# Case study: a minibinder on a bacterial SH3b domain

The surface covered by the binder centred on an exposed strand of the target, an SH3b domain-containing protein from Alphaproteobacteria. A tryptophan lay along this strand, an arginine just beyond its end, and a histidine and an aspartate in a neighbouring loop.

Target sequence: MKKMPKSTKKMPKRTSLGLFFLLSLFTSFLLSTDLLYGATKRPVPRFVSLRSSEIKMRVGPGREYPVKWVLQRKGLPVKVIAEYDTWRQVECHDGTSGWIHQSLLTGKRTLMVTHEKCRLLSSANRDAHNTAKLTPLTLLPFKLKDCKSGRCYVNAQGTKGWVPKDHVWGLLDNE

Starting binder, 68 residues: MSKKKKKLIKFASAIIRESKKKKDETATVHLSKKGALKIQVSNRNKKPSNHAFYRSEEELEALIEKIK

The binder's third strand paired with the target's, Asn50 and Ala52 making backbone hydrogen bonds to target Val70 and Gln72. Binder Tyr54 sat among target Arg73, Leu76, Cys92, His93 and Asp94. Binder Lys38 formed a salt bridge with target Asp94, and binder Glu59 with target Arg73.

All structures and outcomes here were computed, and no binding measurement supports them. Each trial was built on and compared with the best design so far, called the reference.

## Trial 1. Positions 34, 54 and 55

With lysine 34 changed to histidine, tyrosine 54 to lysine and arginine 55 to methionine, predicted binding was reduced. Binder Lys34 had touched target His93 and Asp94, Tyr54 had occupied its site beside target Leu76, and Arg55 had hydrogen-bonded to the backbone of target Gln72. The variant could not be placed reliably. Replacing a well-surrounded ring with a positive charge near target Arg73 was a plausible cause, though no change was isolated. All were discarded.

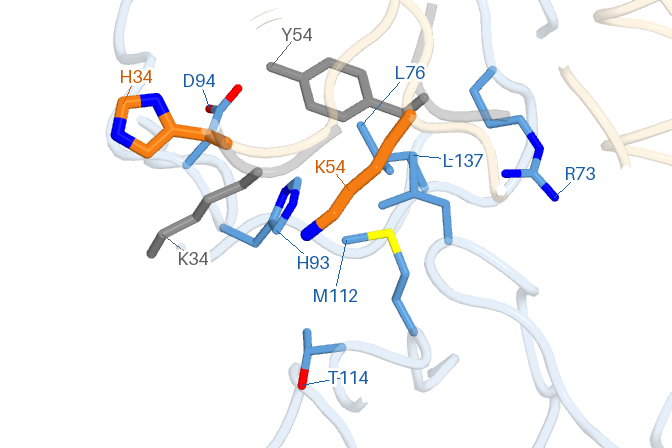
Tyrosine 54 to lysine and lysine 34 to histidine, overlaid on the earlier pose near target Arg73, Leu76, His93 and Asp94, with old side chains gray, new ones orange and target residues blue. Dashes in these pictures mark polar contacts in a single prediction; only those that persist from model to model count as bonds in the text.

## Trial 2. Positions 56 and 58

The variant combining serine 56 to asparagine with glutamate 58 to alanine had higher predicted affinity than the reference. In the loop after the third strand, Ser56 had only grazed the target, whereas Asn56 lay against target Leu137 and hydrogen-bonded to Thr138. In the second helix, Ala58 gave up the glutamate's hydrogen bond to target Thr135. The longer amide's reach may have outweighed that loss, but either change could have contributed. Both were kept.

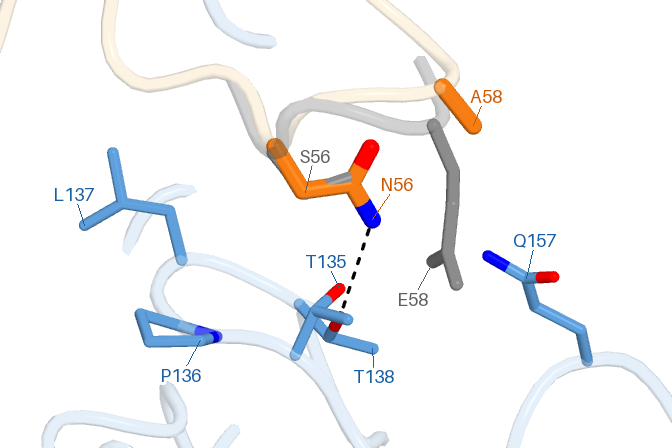
Serine 56 to asparagine and glutamate 58 to alanine, beside target Thr135, Leu137 and Thr138.

## Trial 3. Positions 39 and 54

For isoleucine 39 to glutamate together with tyrosine 54 to glutamate, predicted affinity fell sharply. Binder Ile39, in the second strand, had only brushed target Trp69, while Tyr54 had been deeply engaged. No dependable complex emerged. Both charged replacements for Tyr54 had now accompanied a loss, suggesting a need for its ring, although glutamate 39 might also have destabilised the binder. The reference stood.

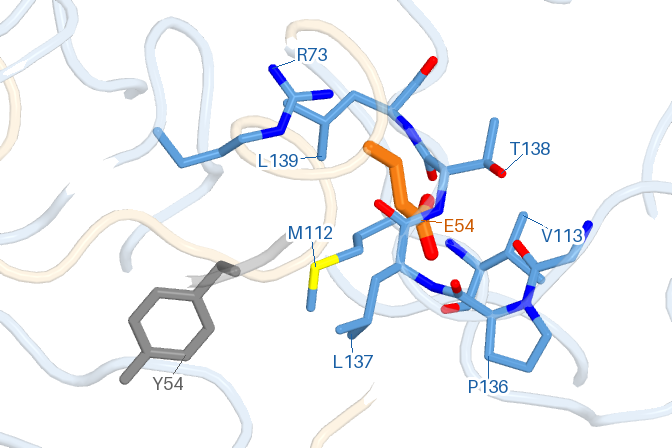
Tyrosine 54 to glutamate, overlaid on the earlier pose near target Arg73, Leu137 and Thr138.

## Trial 4. Position 59

The glutamate 59 to tyrosine variant, modelled with the target, appeared to be a much weaker binder. Glu59, in the binder's second helix, had formed a salt bridge with target Arg73; with tyrosine there, the binding arrangement became uncertain. Aromatic rings can stack against arginine, but this site apparently needed the negative charge or could not accommodate the bulk. Glutamate was retained.

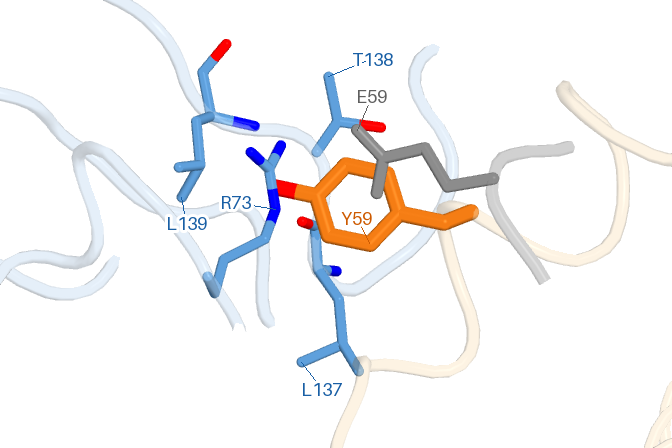
Glutamate 59 to tyrosine, overlaid on the earlier pose near target Arg73 and Leu137.

## Trial 5. Position 55

Changing arginine 55 to leucine enhanced predicted binding. This binder loop residue lost its hydrogen bond to the backbone of target Gln72 and gained only a glancing contact with target Leu137. The contacts alone did not explain the gain; removing a positive charge near target Arg73 may have helped. The result also cast doubt on methionine 55 as the cause of the loss in trial 1. Leucine entered the reference.

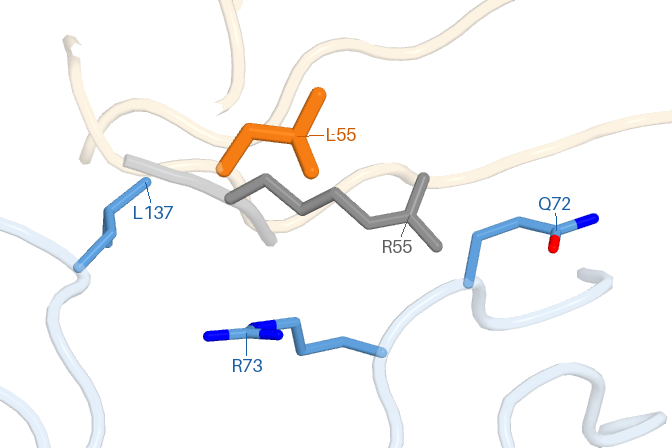
Arginine 55 to leucine, with target Gln72, Arg73 and Leu137.

## Trial 6. Positions 4, 17 and 44

A variant carrying lysine 4 to glutamate, arginine 17 to lysine and arginine 44 to lysine showed higher computed affinity. In the binder's first helix, Lys4 had by now lost its initial salt bridge to target Glu116 and had no stable partner. Glu4 rested against target Lys74, while positions 17 and 44 made no lasting contact before or after. An acid suited this basic patch, but the credit could not be divided, and all three changes were carried forward.

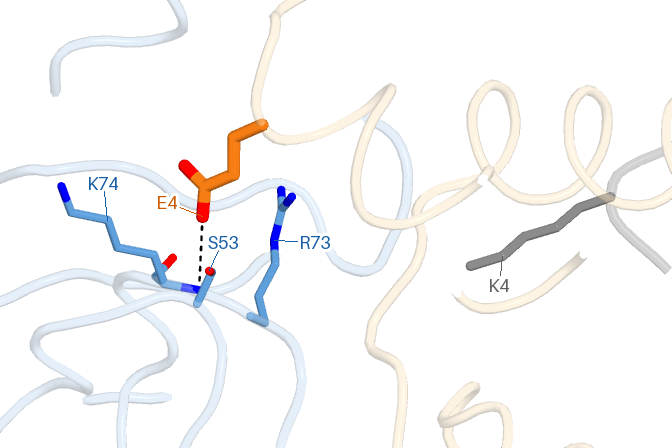
Lysine 4 to glutamate near target Arg73 and Lys74, with the old binder overlaid on the new pose.

## Trial 7. Position 53

For phenylalanine 53 to tyrosine, expected affinity dropped. Either ring, on the binder's third strand, lay against target Gln72. Elsewhere, binder Tyr54 gained contacts, but Glu4 left target Lys74 and approached the like-charged Glu116, and binder Leu8 lost touch with target Gln72. The added hydroxyl may have displaced the first helix. Phenylalanine stayed.

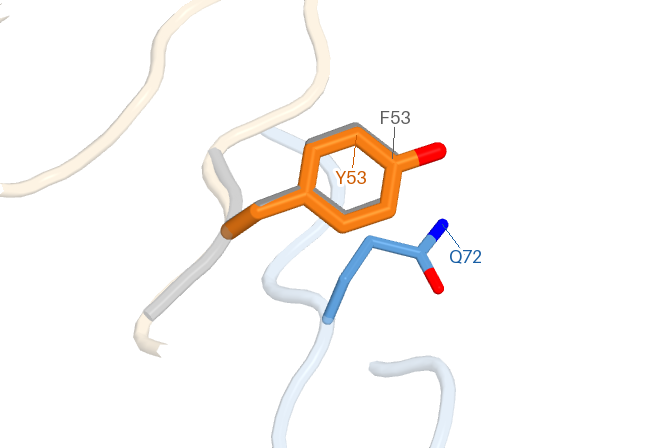
Phenylalanine 53 to tyrosine, beside target Gln72.

## Trial 8. Position 5

Modelled in the complex, the lysine 5 to methionine variant seemed a stronger binder. Lys5, in the first helix, had held a positive charge close to target Arg73. Methionine settled against that arginine, presumably exchanging repulsion for close contact with a neutral, flexible chain. Binder Tyr54 also gained a backbone hydrogen bond to target Arg73, while binder His51 lost contact with target Val70. The change was adopted.

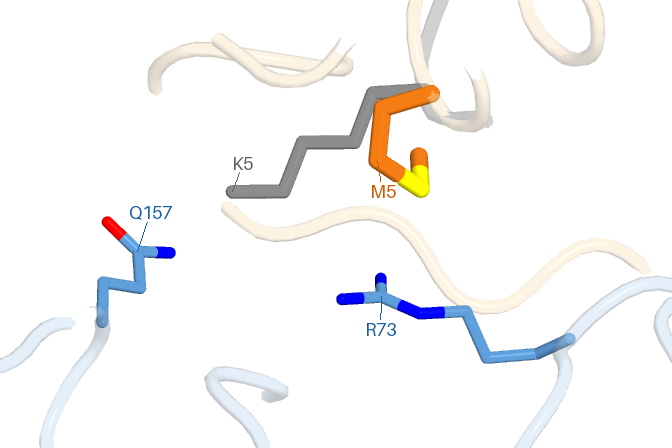
Lysine 5 to methionine, with target Arg73 and Gln157.

## Trial 9. Position 38

With lysine 38 changed to aspartate, predicted binding weakened. From the binder's second strand, lysine had lain along target Trp69, formed a salt bridge with Asp94 and hydrogen-bonded to Thr96. Aspartate kept only the tryptophan contact, and binder Gln40 lost its own contact with that ring. A short acid facing an acidic partner was probably a poor match, despite new contacts along the third strand. The change was dropped.

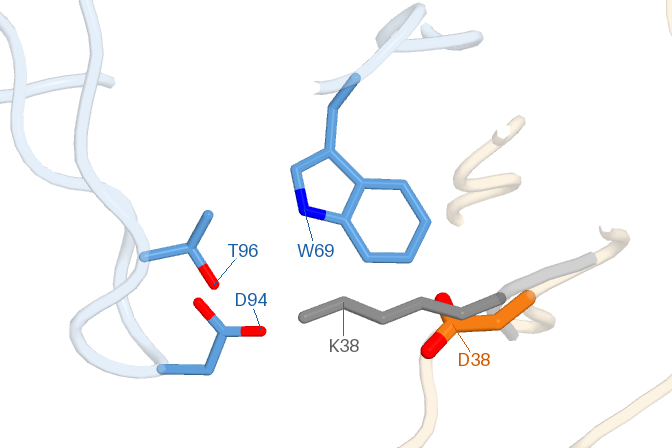
Lysine 38 to aspartate, with target Trp69, Asp94 and Thr96.

## Trial 10. Position 38

The lysine 38 to arginine variant had a predicted affinity similar to that of the reference. Arginine reproduced the lysine's interactions with target Trp69, Asp94 and Thr96. Read alongside the aspartate result, this suggested that a long, positive side chain mattered more than its particular end group. Lysine remained.

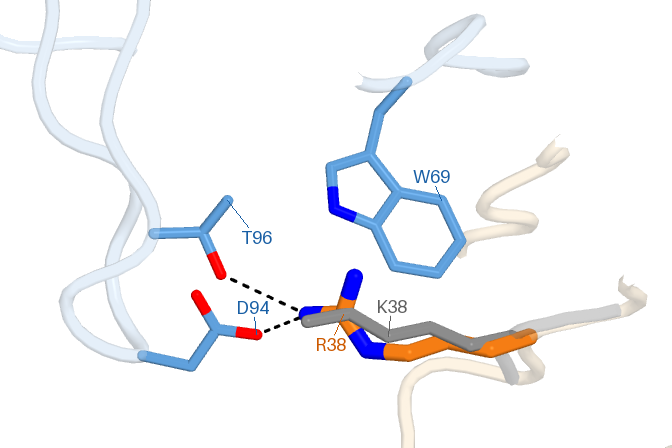
Lysine 38 to arginine, with target Trp69, Asp94 and Thr96.

## Trial 11. Positions 51 and 61

For histidine 51 to tyrosine with glutamate 61 to lysine, computed affinity stayed about level. On the third strand, the histidine's hydrogen bond to target Gln72 gave way to tyrosine contact with target Val70, possibly an even exchange of polar for nonpolar interaction. Binder position 61 made no persistent contact in either form. Neither change was kept.

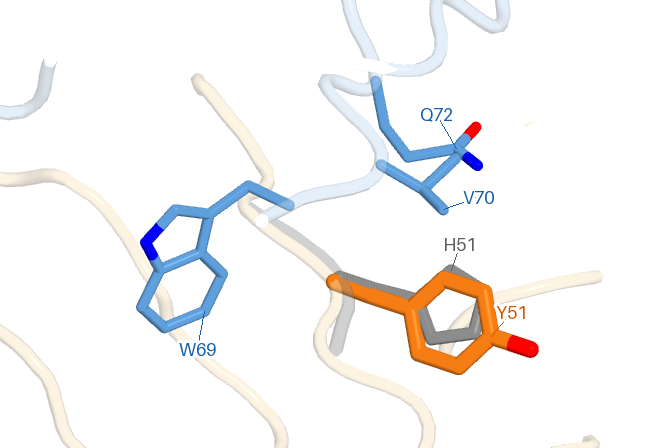
Histidine 51 to tyrosine, with target Trp69, Val70 and Gln72.

## Trial 12. Position 36

The modelled alanine 36 to leucine variant appeared to bind far more weakly. Ala36, in the second strand, had lightly touched target Asp94 and Leu137. Leucine pressed against Asp94, while binder Phe11 and Gln40 lost their contacts with target Gln72 and Trp69, respectively. The longer side chain may have wedged the surfaces apart. It was not adopted.

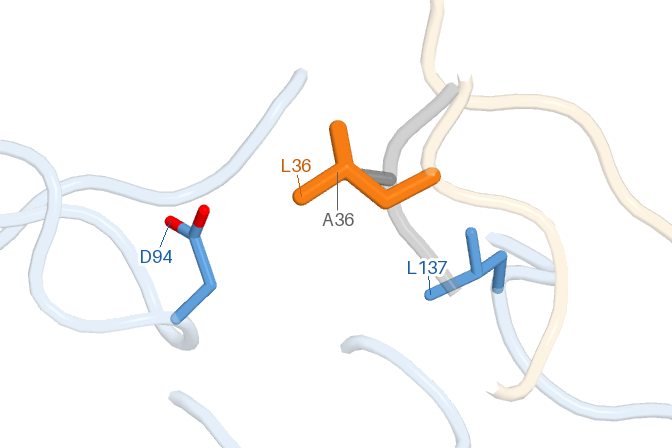
Alanine 36 to leucine, with target Asp94 and Leu137.

## Trial 13. Positions 38, 51 and 53

With lysine 38 to arginine, histidine 51 to tyrosine and phenylalanine 53 to tyrosine applied together, predicted binding was greatly reduced. Each new side chain made the same contacts as in its earlier trial, but binder Phe11 came away from target Gln72, and binder Gln40 from target Trp69. Tyrosine 53 was a suspect, yet the loss exceeded its earlier one, so the larger side chains may have been harder to accommodate together. The reference was unchanged.

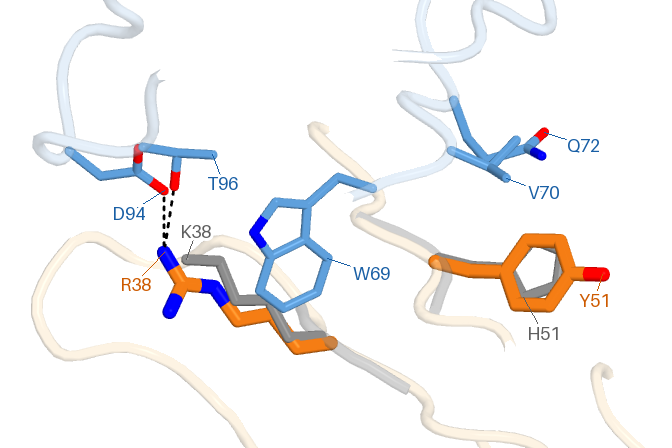
Lysine 38 to arginine and histidine 51 to tyrosine, with target Trp69, Val70, Gln72 and Asp94.

## Trial 14. Position 15

The isoleucine 15 to leucine variant roughly matched the reference in expected affinity. Neither residue, in the first helix, engaged the target steadily, although binder His51 regained contact with target Val70. Exchanging similar nonpolar residues away from the interface evidently mattered little. Isoleucine stayed.

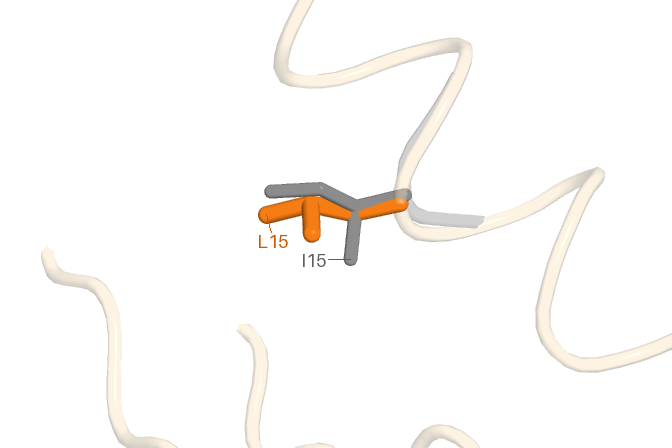
Isoleucine 15 to leucine, with no target residue near enough to be drawn.

## Trial 15. Position 36

For alanine 36 to valine, predicted affinity rose. Valine kept the light contacts with target Asp94 and Leu137 and also brushed His93, while binder Lys38 lost its hydrogen bond to target Thr96. These small differences did not clearly explain the gain. Valine favors strand conformations and is shorter than leucine, so it may have steadied the strand without crowding the target. The change was kept.

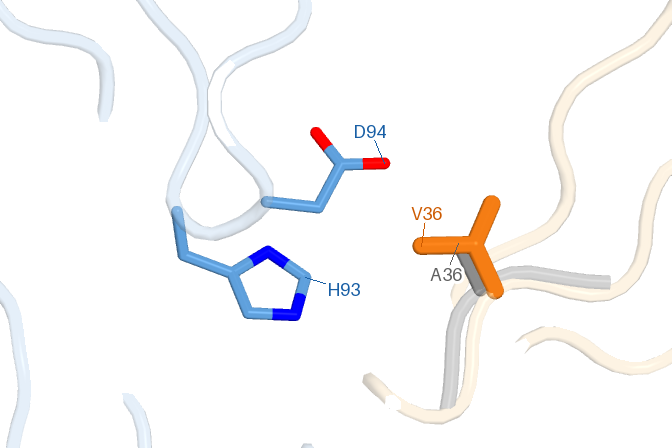
Alanine 36 to valine, with target His93 and Asp94.

## The resulting design

The best design was that of trial 15, predicted to bind far better than the start, with a confidently modelled interface. It had acquired Glu4, Met5, Lys17, Val36, Lys44, Leu55, Asn56 and Ala58.

Final sequence: MSKEMKKLIKFASAIIKESKKKKDETATVHLSKKGVLKIQVSNKNKKPSNHAFYLNEAELEALIEKIK

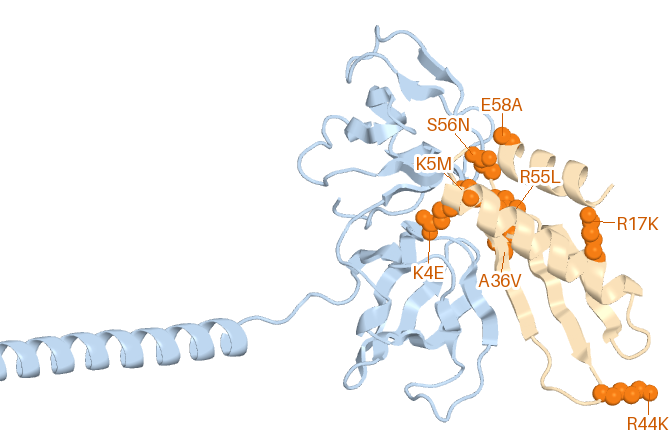
The final complex, with the target pale blue, the binder pale orange and side chains differing from the start as orange spheres.

## What the predictions favored

The interface rested on backbone pairing of binder residues 50 and 52 with target Val70 and Gln72. The predictions favored phenylalanine at binder position 53, against target Gln72, and tyrosine at 54, among target Arg73, Leu76, His93 and Leu137, although Tyr54 was never changed alone.

Around target Arg73 and Lys74, they favored acidic or neutral binder residues: glutamate at 59 for the salt bridge, methionine at 5, leucine at 55 and, less certainly, glutamate at 4. Binder position 38 suited a long basic side chain across target Trp69, though its salt bridge to Asp94 was not evident in the final model. Position 36 suited compact valine, and asparagine at 56 offered a hydrogen bond to target Thr138.

The predictions argued against positive charges crowding target Arg73 and, in the binder, against an acid at 38, leucine at 36, tyrosine at 53 or 59, and probably any charged replacement for the ring at 54.